Nanobody variants against hydroxymethylpyrimidine/phosphomethylpyrimidine kinase

The target was hydroxymethylpyrimidine/phosphomethylpyrimidine kinase, an enzyme of thiamine biosynthesis. The site comprised two helical stretches and their neighboring loops, and the binder was a nanobody of 113 residues.

Target sequence: MVHKALTIAGSDSGGGAGIQADLKTFQECHVYGMSAITAVTAQNTKGVQAVYPLSASVVLEQLTSVAEDLPPQAVKTGMLVNDEIIASVADFANSSGWEKLIVDPVMIAKGGASLLEDNSIETLINRLIPVAYVITPNIPEAEALTKREIRNVDDCRKAAEDLYMMGAKHVIIKGGHQSQSQSSYATDILYDGKEFYEFTSPRVSTPHTHGTGCTFSAVITAELAKGNTVFDSVQTAKEFITAAISHSLGIGSGHGPTNHWAYHEGVKI

Starting nanobody: QVQLQESGGGLVQAGGSLRLSCAASGNIDKIFVMGWYRQAPGKEREFVAAINRNGRILYADSVKGRFTISRDNAKNTVYLQMNSLKPEDTAVYYCASLFFDYWGQGTQVTVSS

Co-folded model of the target and the binder:
Amino acid sequence: MVHKALTIAGSDSGGGAGIQADLKTFQECHVYGMSAITAVTAQNTKGVQAVYPLSASVVLEQLTSVAEDLPPQAVKTGMLVNDEIIASVADFANSSGWEKLIVDPVMIAKGGASLLEDNSIETLINRLIPVAYVITPNIPEAEALTKREIRNVDDCRKAAEDLYMMGAKHVIIKGGHQSQSQSSYATDILYDGKEFYEFTSPRVSTPHTHGTGCTFSAVITAELAKGNTVFDSVQTAKEFITAAISHSLGIGSGHGPTNHWAYHEGVKI
Amino acid sequence: QVQLQESGGGLVQAGGSLRLSCAASGNIDKIFVMGWYRQAPGKEREFVAAINRNGRILYADSVKGRFTISRDNAKNTVYLQMNSLKPEDTAVYYCASLFFDYWGQGTQVTVSS
Repeated sequence: MVHKALTIAGSDSGGGAGIQADLKTFQECHVYGMSAITAVTAQNTKGVQAVYPLSASVVLEQLTSVAEDLPPQAVKTGMLVNDEIIASVADFANSSGWEKLIVDPVMIAKGGASLLEDNSIETLINRLIPVAYVITPNIPEAEALTKREIRNVDDCRKAAEDLYMMGAKHVIIKGGHQSQSQSSYATDILYDGKEFYEFTSPRVSTPHTHGTGCTFSAVITAELAKGNTVFDSVQTAKEFITAAISHSLGIGSGHGPTNHWAYHEGVKI
Repeated sequence: QVQLQESGGGLVQAGGSLRLSCAASGNIDKIFVMGWYRQAPGKEREFVAAINRNGRILYADSVKGRFTISRDNAKNTVYLQMNSLKPEDTAVYYCASLFFDYWGQGTQVTVSS
């Protein structure tokens, strides 16, 4: 059986993030990847030069075409732009019975550009998170969603409980217990409504980390499409990202992309 | 655009029970998670319990095993059953729509020793 995954996100002309990174990730995970584009960006390793949102009706037409002929086993959301697109995607996911919805609550691009309108956080909370199977915020995103300052692991656990109460079945907070990555390890926290789990990997020092958030959630989406557990999918995503940033491509003059080939090339050796 | 109305407070002896109710009206999207906070004189407001529309529940450690939160979605009403009450439970109890900063006016609970 060919497993299928859908990414609902923006297009990154530089290829390092957005639907481009997601499709590369699905391919490397042996999942048939599909996309629904929410915005076209003019983007490279130096940043985002322009953003051209699509209308909610255009996003819904893409979702309808995919759902009618190519029903996905798992669906990821990335950049959703505004509250109209967020609400439309949430309604569509609910009416389509998409159980495995992975929400990457993207708010700011690498390089600091805002990718989400200010009033859209409330719409994420009251429309999209209630239908999420997994949500994958980083620390600043978790702070914005919960209105908590996250300074230690106890704060992170409380933020995870908040997100679970908002409706997400599984909460993964990237960066786990600090706003600054000063240790030799990167730690992520998973909360499943009963227990907390920690996933730790060596921190890799490189400027070429463009698309790591997108790729992390995309690996999880692909692994869930194949029927793996959330716990195992997070472990695979950590290994995939560590390989991808450890063997970076070294292209572009800014924050370059990760190496989506590295995980499988490294494992084969 | 959410209105919250508490009821059921009062005076009770230690070891006794009370049942609080909170009826919500207005924007149904903003009452997905409802719950209770309390504030004793001279103290900060503290979390007590929360319940979402799907029946997920969170309790503060200080009330686990003694308090039970429940919800009637058809009436948009949340209940807090408070058993084995202690003088330390004396406070004004506020109903809240969590994460959207809507609050009721509060209802006094006094537990006499």

One helical stretch of the target presented E122, I125 and N126. The other presented E161, D162, Y164, M165 and M166, followed by a loop from G167 to K169. Numbering runs sequentially along each chain and follows no antibody scheme. All structures and binding effects here were computed, and however reasonable they look, none was measured. Each variant was built on the best design so far, called the working design, and compared with it.

The first variant changed the binder's D to N at position 29, N to W at position 52 and I to M at position 57. D29 had touched target N126, N52 had hydrogen bonded to the backbone of target M165, and I57 had grazed M165. It scored far below the starting design. No reliable placement of the nanobody emerged. A bulky tryptophan may not fit where asparagine met the backbone, but the swaps were not tested separately.

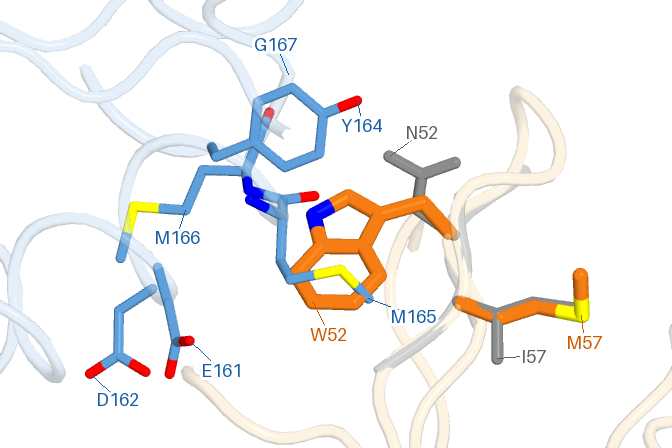
N to W at position 52 and I to M at position 57, overlaid on the earlier pose near target M165, with old side chains gray, new ones orange and target residues blue. The close-ups each come from a single predicted structure, whose polar contacts are dashed; some don't hold up in repeat predictions, and the text doesn't count them.

Next came L to H at position 58 in CDR2, where leucine had rested against target E161 and M165. Predicted affinity was lower. Histidine reached only M165, and binder D29 lost touch with target N126. The polar ring probably covered this surface less well.

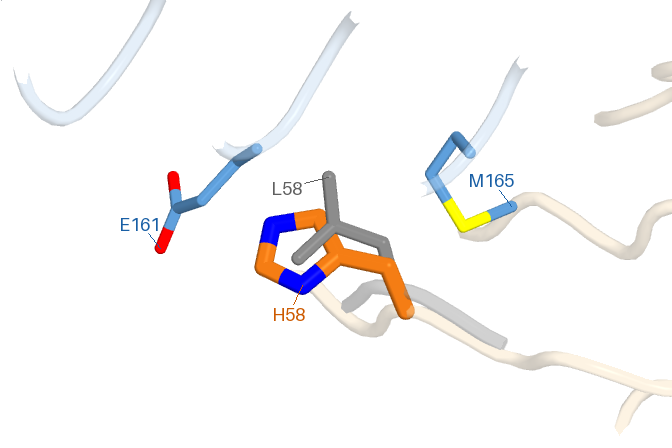
L to H at position 58, with target E161 and M165.

Another variant combined K to V at position 30, I to T at position 57 and L to R at position 58. Binder K30 had formed a salt bridge with target E122, while I57 and L58 lay by M165. The combination ranked worse. V30 gave up the bridge and met target N126, partly through a backbone hydrogen bond. T57 still grazed M165, and R58 paired with target D162 but approached the like-charged R148. Binder D29 and R56 slipped from target N126 and K169, respectively, so no single cause stood out.

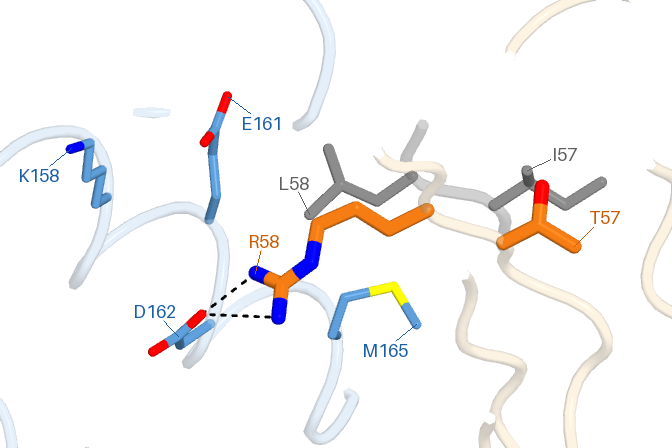
L to R at position 58 and I to T at position 57, with target K158, E161, D162 and M165.

The swaps K to L at position 30 and N to D at position 54 replaced the lysine paired with target E122 and an asparagine with no steady partner. This variant scored above the starting sequence and became the working design. L30 lay against E122, D54 made no lasting contact, and binder R56 left target K169. The salt bridge was evidently dispensable, perhaps because water weakens exposed charge pairs, but the contacts did not show which swap helped.

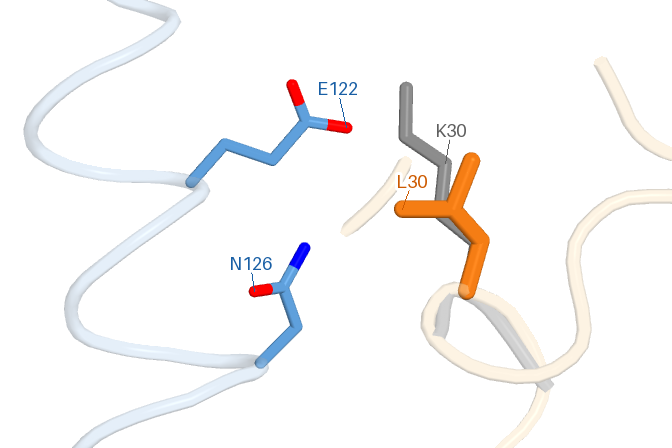
K to L at position 30, with target E122 and N126.

The swap V to I at position 33 enlarged a CDR1 residue that had sat against target M165. It was predicted to destabilize the complex greatly. Isoleucine touched both M165 and M166, so more contact did not mean a better fit. Its extra carbon may have crowded a snug space.

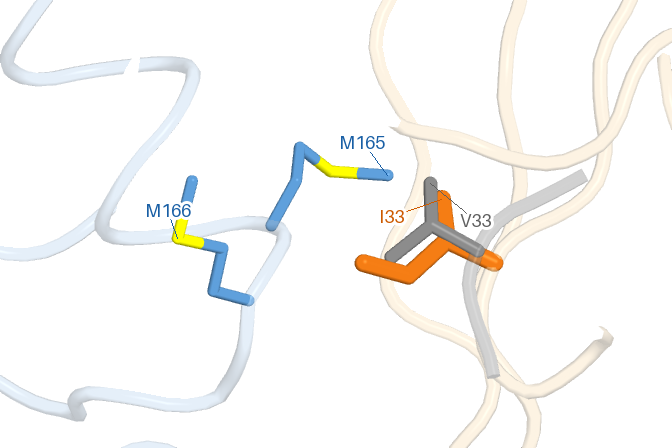
V to I at position 33, with target M165 and M166.

In CDR3, F to W at position 100 replaced a ring that had leaned on target E122, I125 and N126. The ranking was essentially unchanged, and phenylalanine stayed. Tryptophan kept E122 and I125 but lost N126, suggesting that a larger ring had little to offer here.

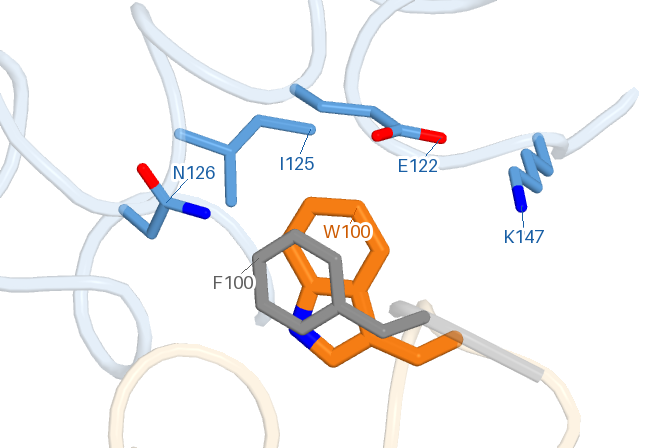
F to W at position 100, with target E122, I125, N126 and K147.

The pair I to T at position 57 and L to R at position 58 was then tried without a swap at position 30. Isoleucine had brushed target M165, and leucine had covered E161 and M165. Predicted affinity was about level, and neither swap was kept. Both residues still met M165, and R58 again bridged to D162 near R148, where attraction and repulsion may have canceled. This hinted that V30 had caused the earlier loss, although the backgrounds differed.

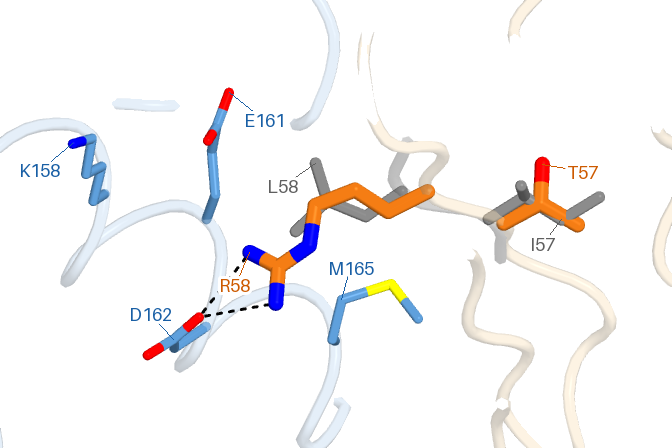
L to R at position 58 and I to T at position 57, beside target K158, E161, D162 and M165.

The swap F to D at position 99 removed a CDR3 ring that had lain across target D162 and M166. It was computed to be strongly unfavorable. The model could not settle on a bound arrangement. Aspartate probably both stripped the nonpolar cover from M166 and brought a negative charge up to D162.

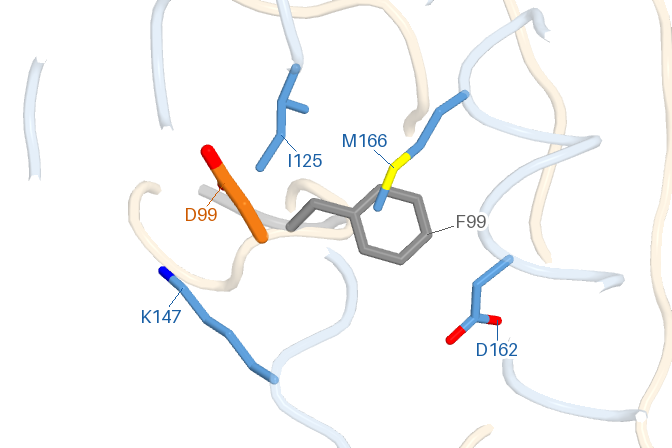
F to D at position 99, with target I125, K147, D162 and M166.

With L to F at position 58, an aromatic ring replaced the leucine against target E161 and M165. The variant scored below the working design. Phenylalanine touched the same residues, so the contacts did not explain the loss. Since histidine had also fared worse, a rigid ring may suit this spot less than an aliphatic chain.

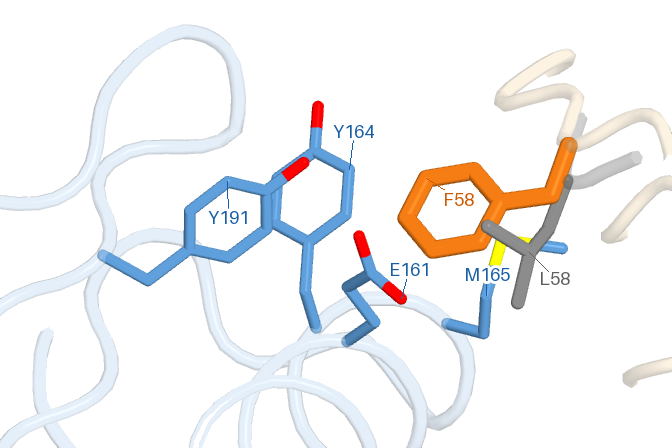
L to F at position 58, with target E161, Y164, M165 and Y191.

One variant joined I to L at position 31, V to T at position 33 and L to R at position 58. I31 had no steady partner, V33 had touched target M165, and L58 had touched E161 and M165. Predicted affinity was higher, and all three swaps entered the working design. L31 remained free of steady contacts. T33, close to valine in size, stayed against M165 and hydrogen bonded to its backbone. R58 kept leucine's contacts and formed a salt bridge with E161. Elsewhere, binder D29 paired with target R127, and binder F99 reached M165. Adding polar bonds while preserving the fit was a plausible reason, though no swap could be credited alone.

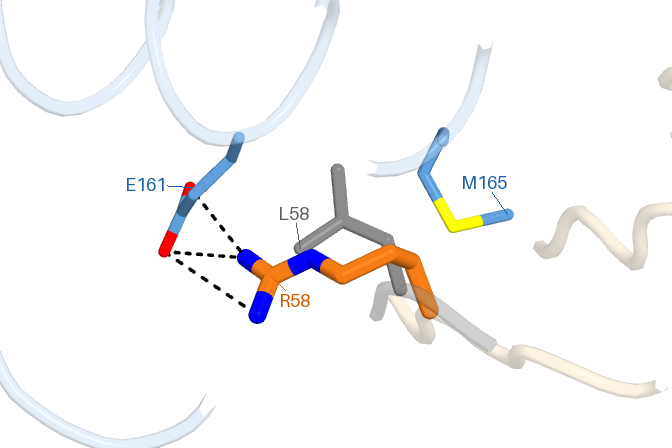
L to R at position 58, with target E161 and M165.

The next swaps were L to I at position 30, R to Y at position 56 and F to Y at position 99. L30 had by now been resting on target N126, R56 had hydrogen bonded to the backbone of Y164, G167 and A168, and F99 had covered D162, M165 and M166. The variant ranked far worse. I30 and Y99 kept those partners, but Y56 merely touched Y164 and M165. Binder D54 gained a salt bridge to target K169, while binder D29 and R58 lost contacts. The missing arginine was a likely cause, since its guanidinium group can serve several backbone carbonyls at a helix end and tyrosine cannot.

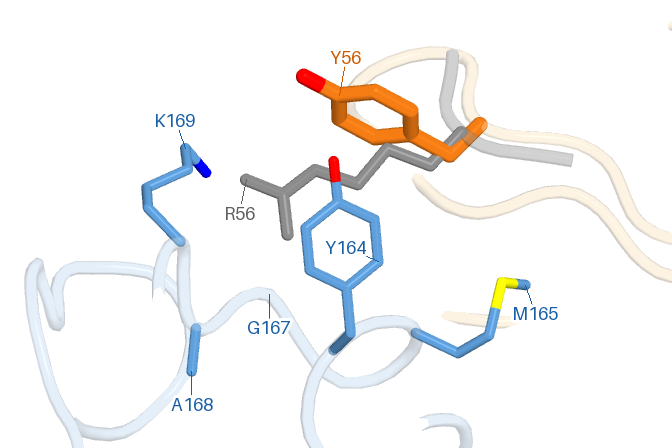
R to Y at position 56, with target Y164, M165, G167, A168 and K169.

The swap F to D at position 100 put a small acid in place of the ring against target E122, I125 and N126. It was predicted to stabilize the complex and was carried forward. D100 hydrogen bonded to N126, despite lying near the like-charged E122. Binder L30 and F32 gained backbone hydrogen bonds to N126, and L30 regained E122, while D29 left N126. The smaller side chain may have let CDR1 settle against the helix.

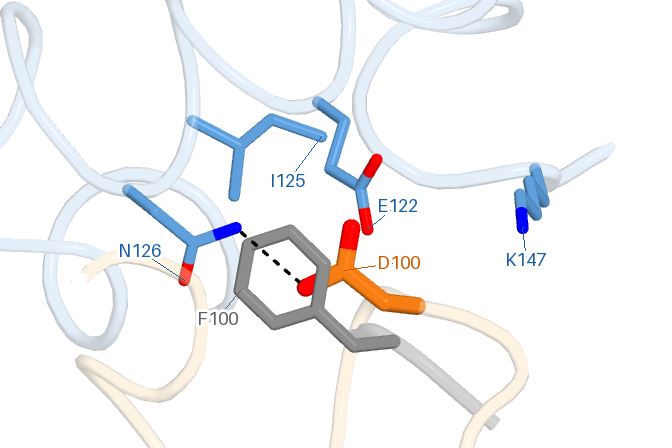
F to D at position 100, with target E122, I125, N126 and K147.

A CDR3 variant carried F to Y at position 99, D to Q at position 100 and Y to A at position 102. F99 had covered target D162, M165 and M166, D100 had bonded to N126, and Y102 had both touched and hydrogen bonded to E122. It scored far below the working design. Y99 added hydrogen bonds to D162 and Q100 still bonded to N126, but A102 had no steady contact. Binder L30 left E122, and the CDR1 backbone bonds to N126 disappeared. Losing Y102 may have loosened this side, though the other swaps could share the blame.

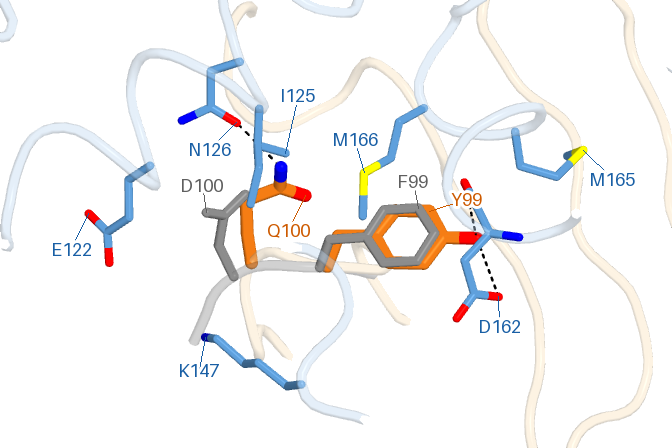
F to Y at position 99 and D to Q at position 100, with target E122, I125, N126, K147, D162, M165 and M166.

The swaps F to Y at position 32 and Y to N at position 102 altered a ring touching target N126, P130, M166 and G167, and the tyrosine bonded to E122. Predicted affinity was much lower. Y32 lost N126, N102 found no steady partner, binder L30 lost its bond to N126, and binder T33 no longer rested against M165. Removing Y102 had again coincided with a loosened CDR1, but the added hydroxyl at position 32 might also have disturbed the fit.

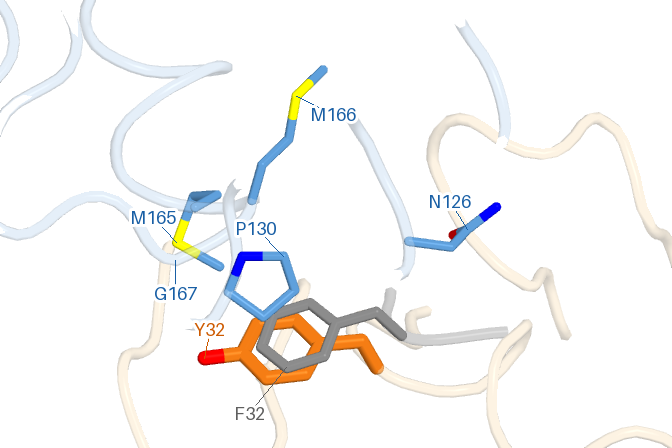
F to Y at position 32, with target N126, P130, M165, M166 and G167.

The best design overall was the one made by F to D at position 100. It differed from the start in carrying L30, L31, T33, D54, R58 and D100, and it ranked far better, with a confidently predicted interface. In that model, binder R58 paired with target D162, still near R148, and hydrogen bonded to the backbone of E161.

Final nanobody: QVQLQESGGGLVQAGGSLRLSCAASGNIDLLFTMGWYRQAPGKEREFVAAINRDGRIRYADSVKGRFTISRDNAKNTVYLQMNSLKPEDTAVYYCASLFDDYWGQGTQVTVSS

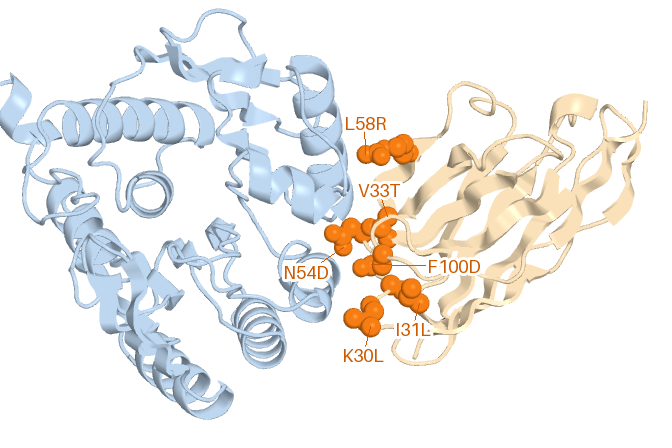
The final complex, with the target pale blue, the binder pale orange and side chains that differ from the start as orange spheres.

The predictions favored nonpolar cover over target M165 and M166, surrounded by hydrogen bonds. On the binder, that meant phenylalanine at positions 32 and 99, a small residue such as threonine at 33, and N52 and R56 to bond with the target backbone from Y164 to A168. Position 58 suited leucine or arginine, the latter able to reach target E161 or D162. Along the other helix, they favored D100 facing target N126, L30 and Y102 beside E122, and D29 paired with R127. The clearest things to avoid, each tested alone, were isoleucine at 33, aspartate at 99, and histidine or phenylalanine at 58. Replacing N52, R56 or Y102, or putting tyrosine at 32 or 99, also accompanied large predicted losses, but only in combination with other swaps.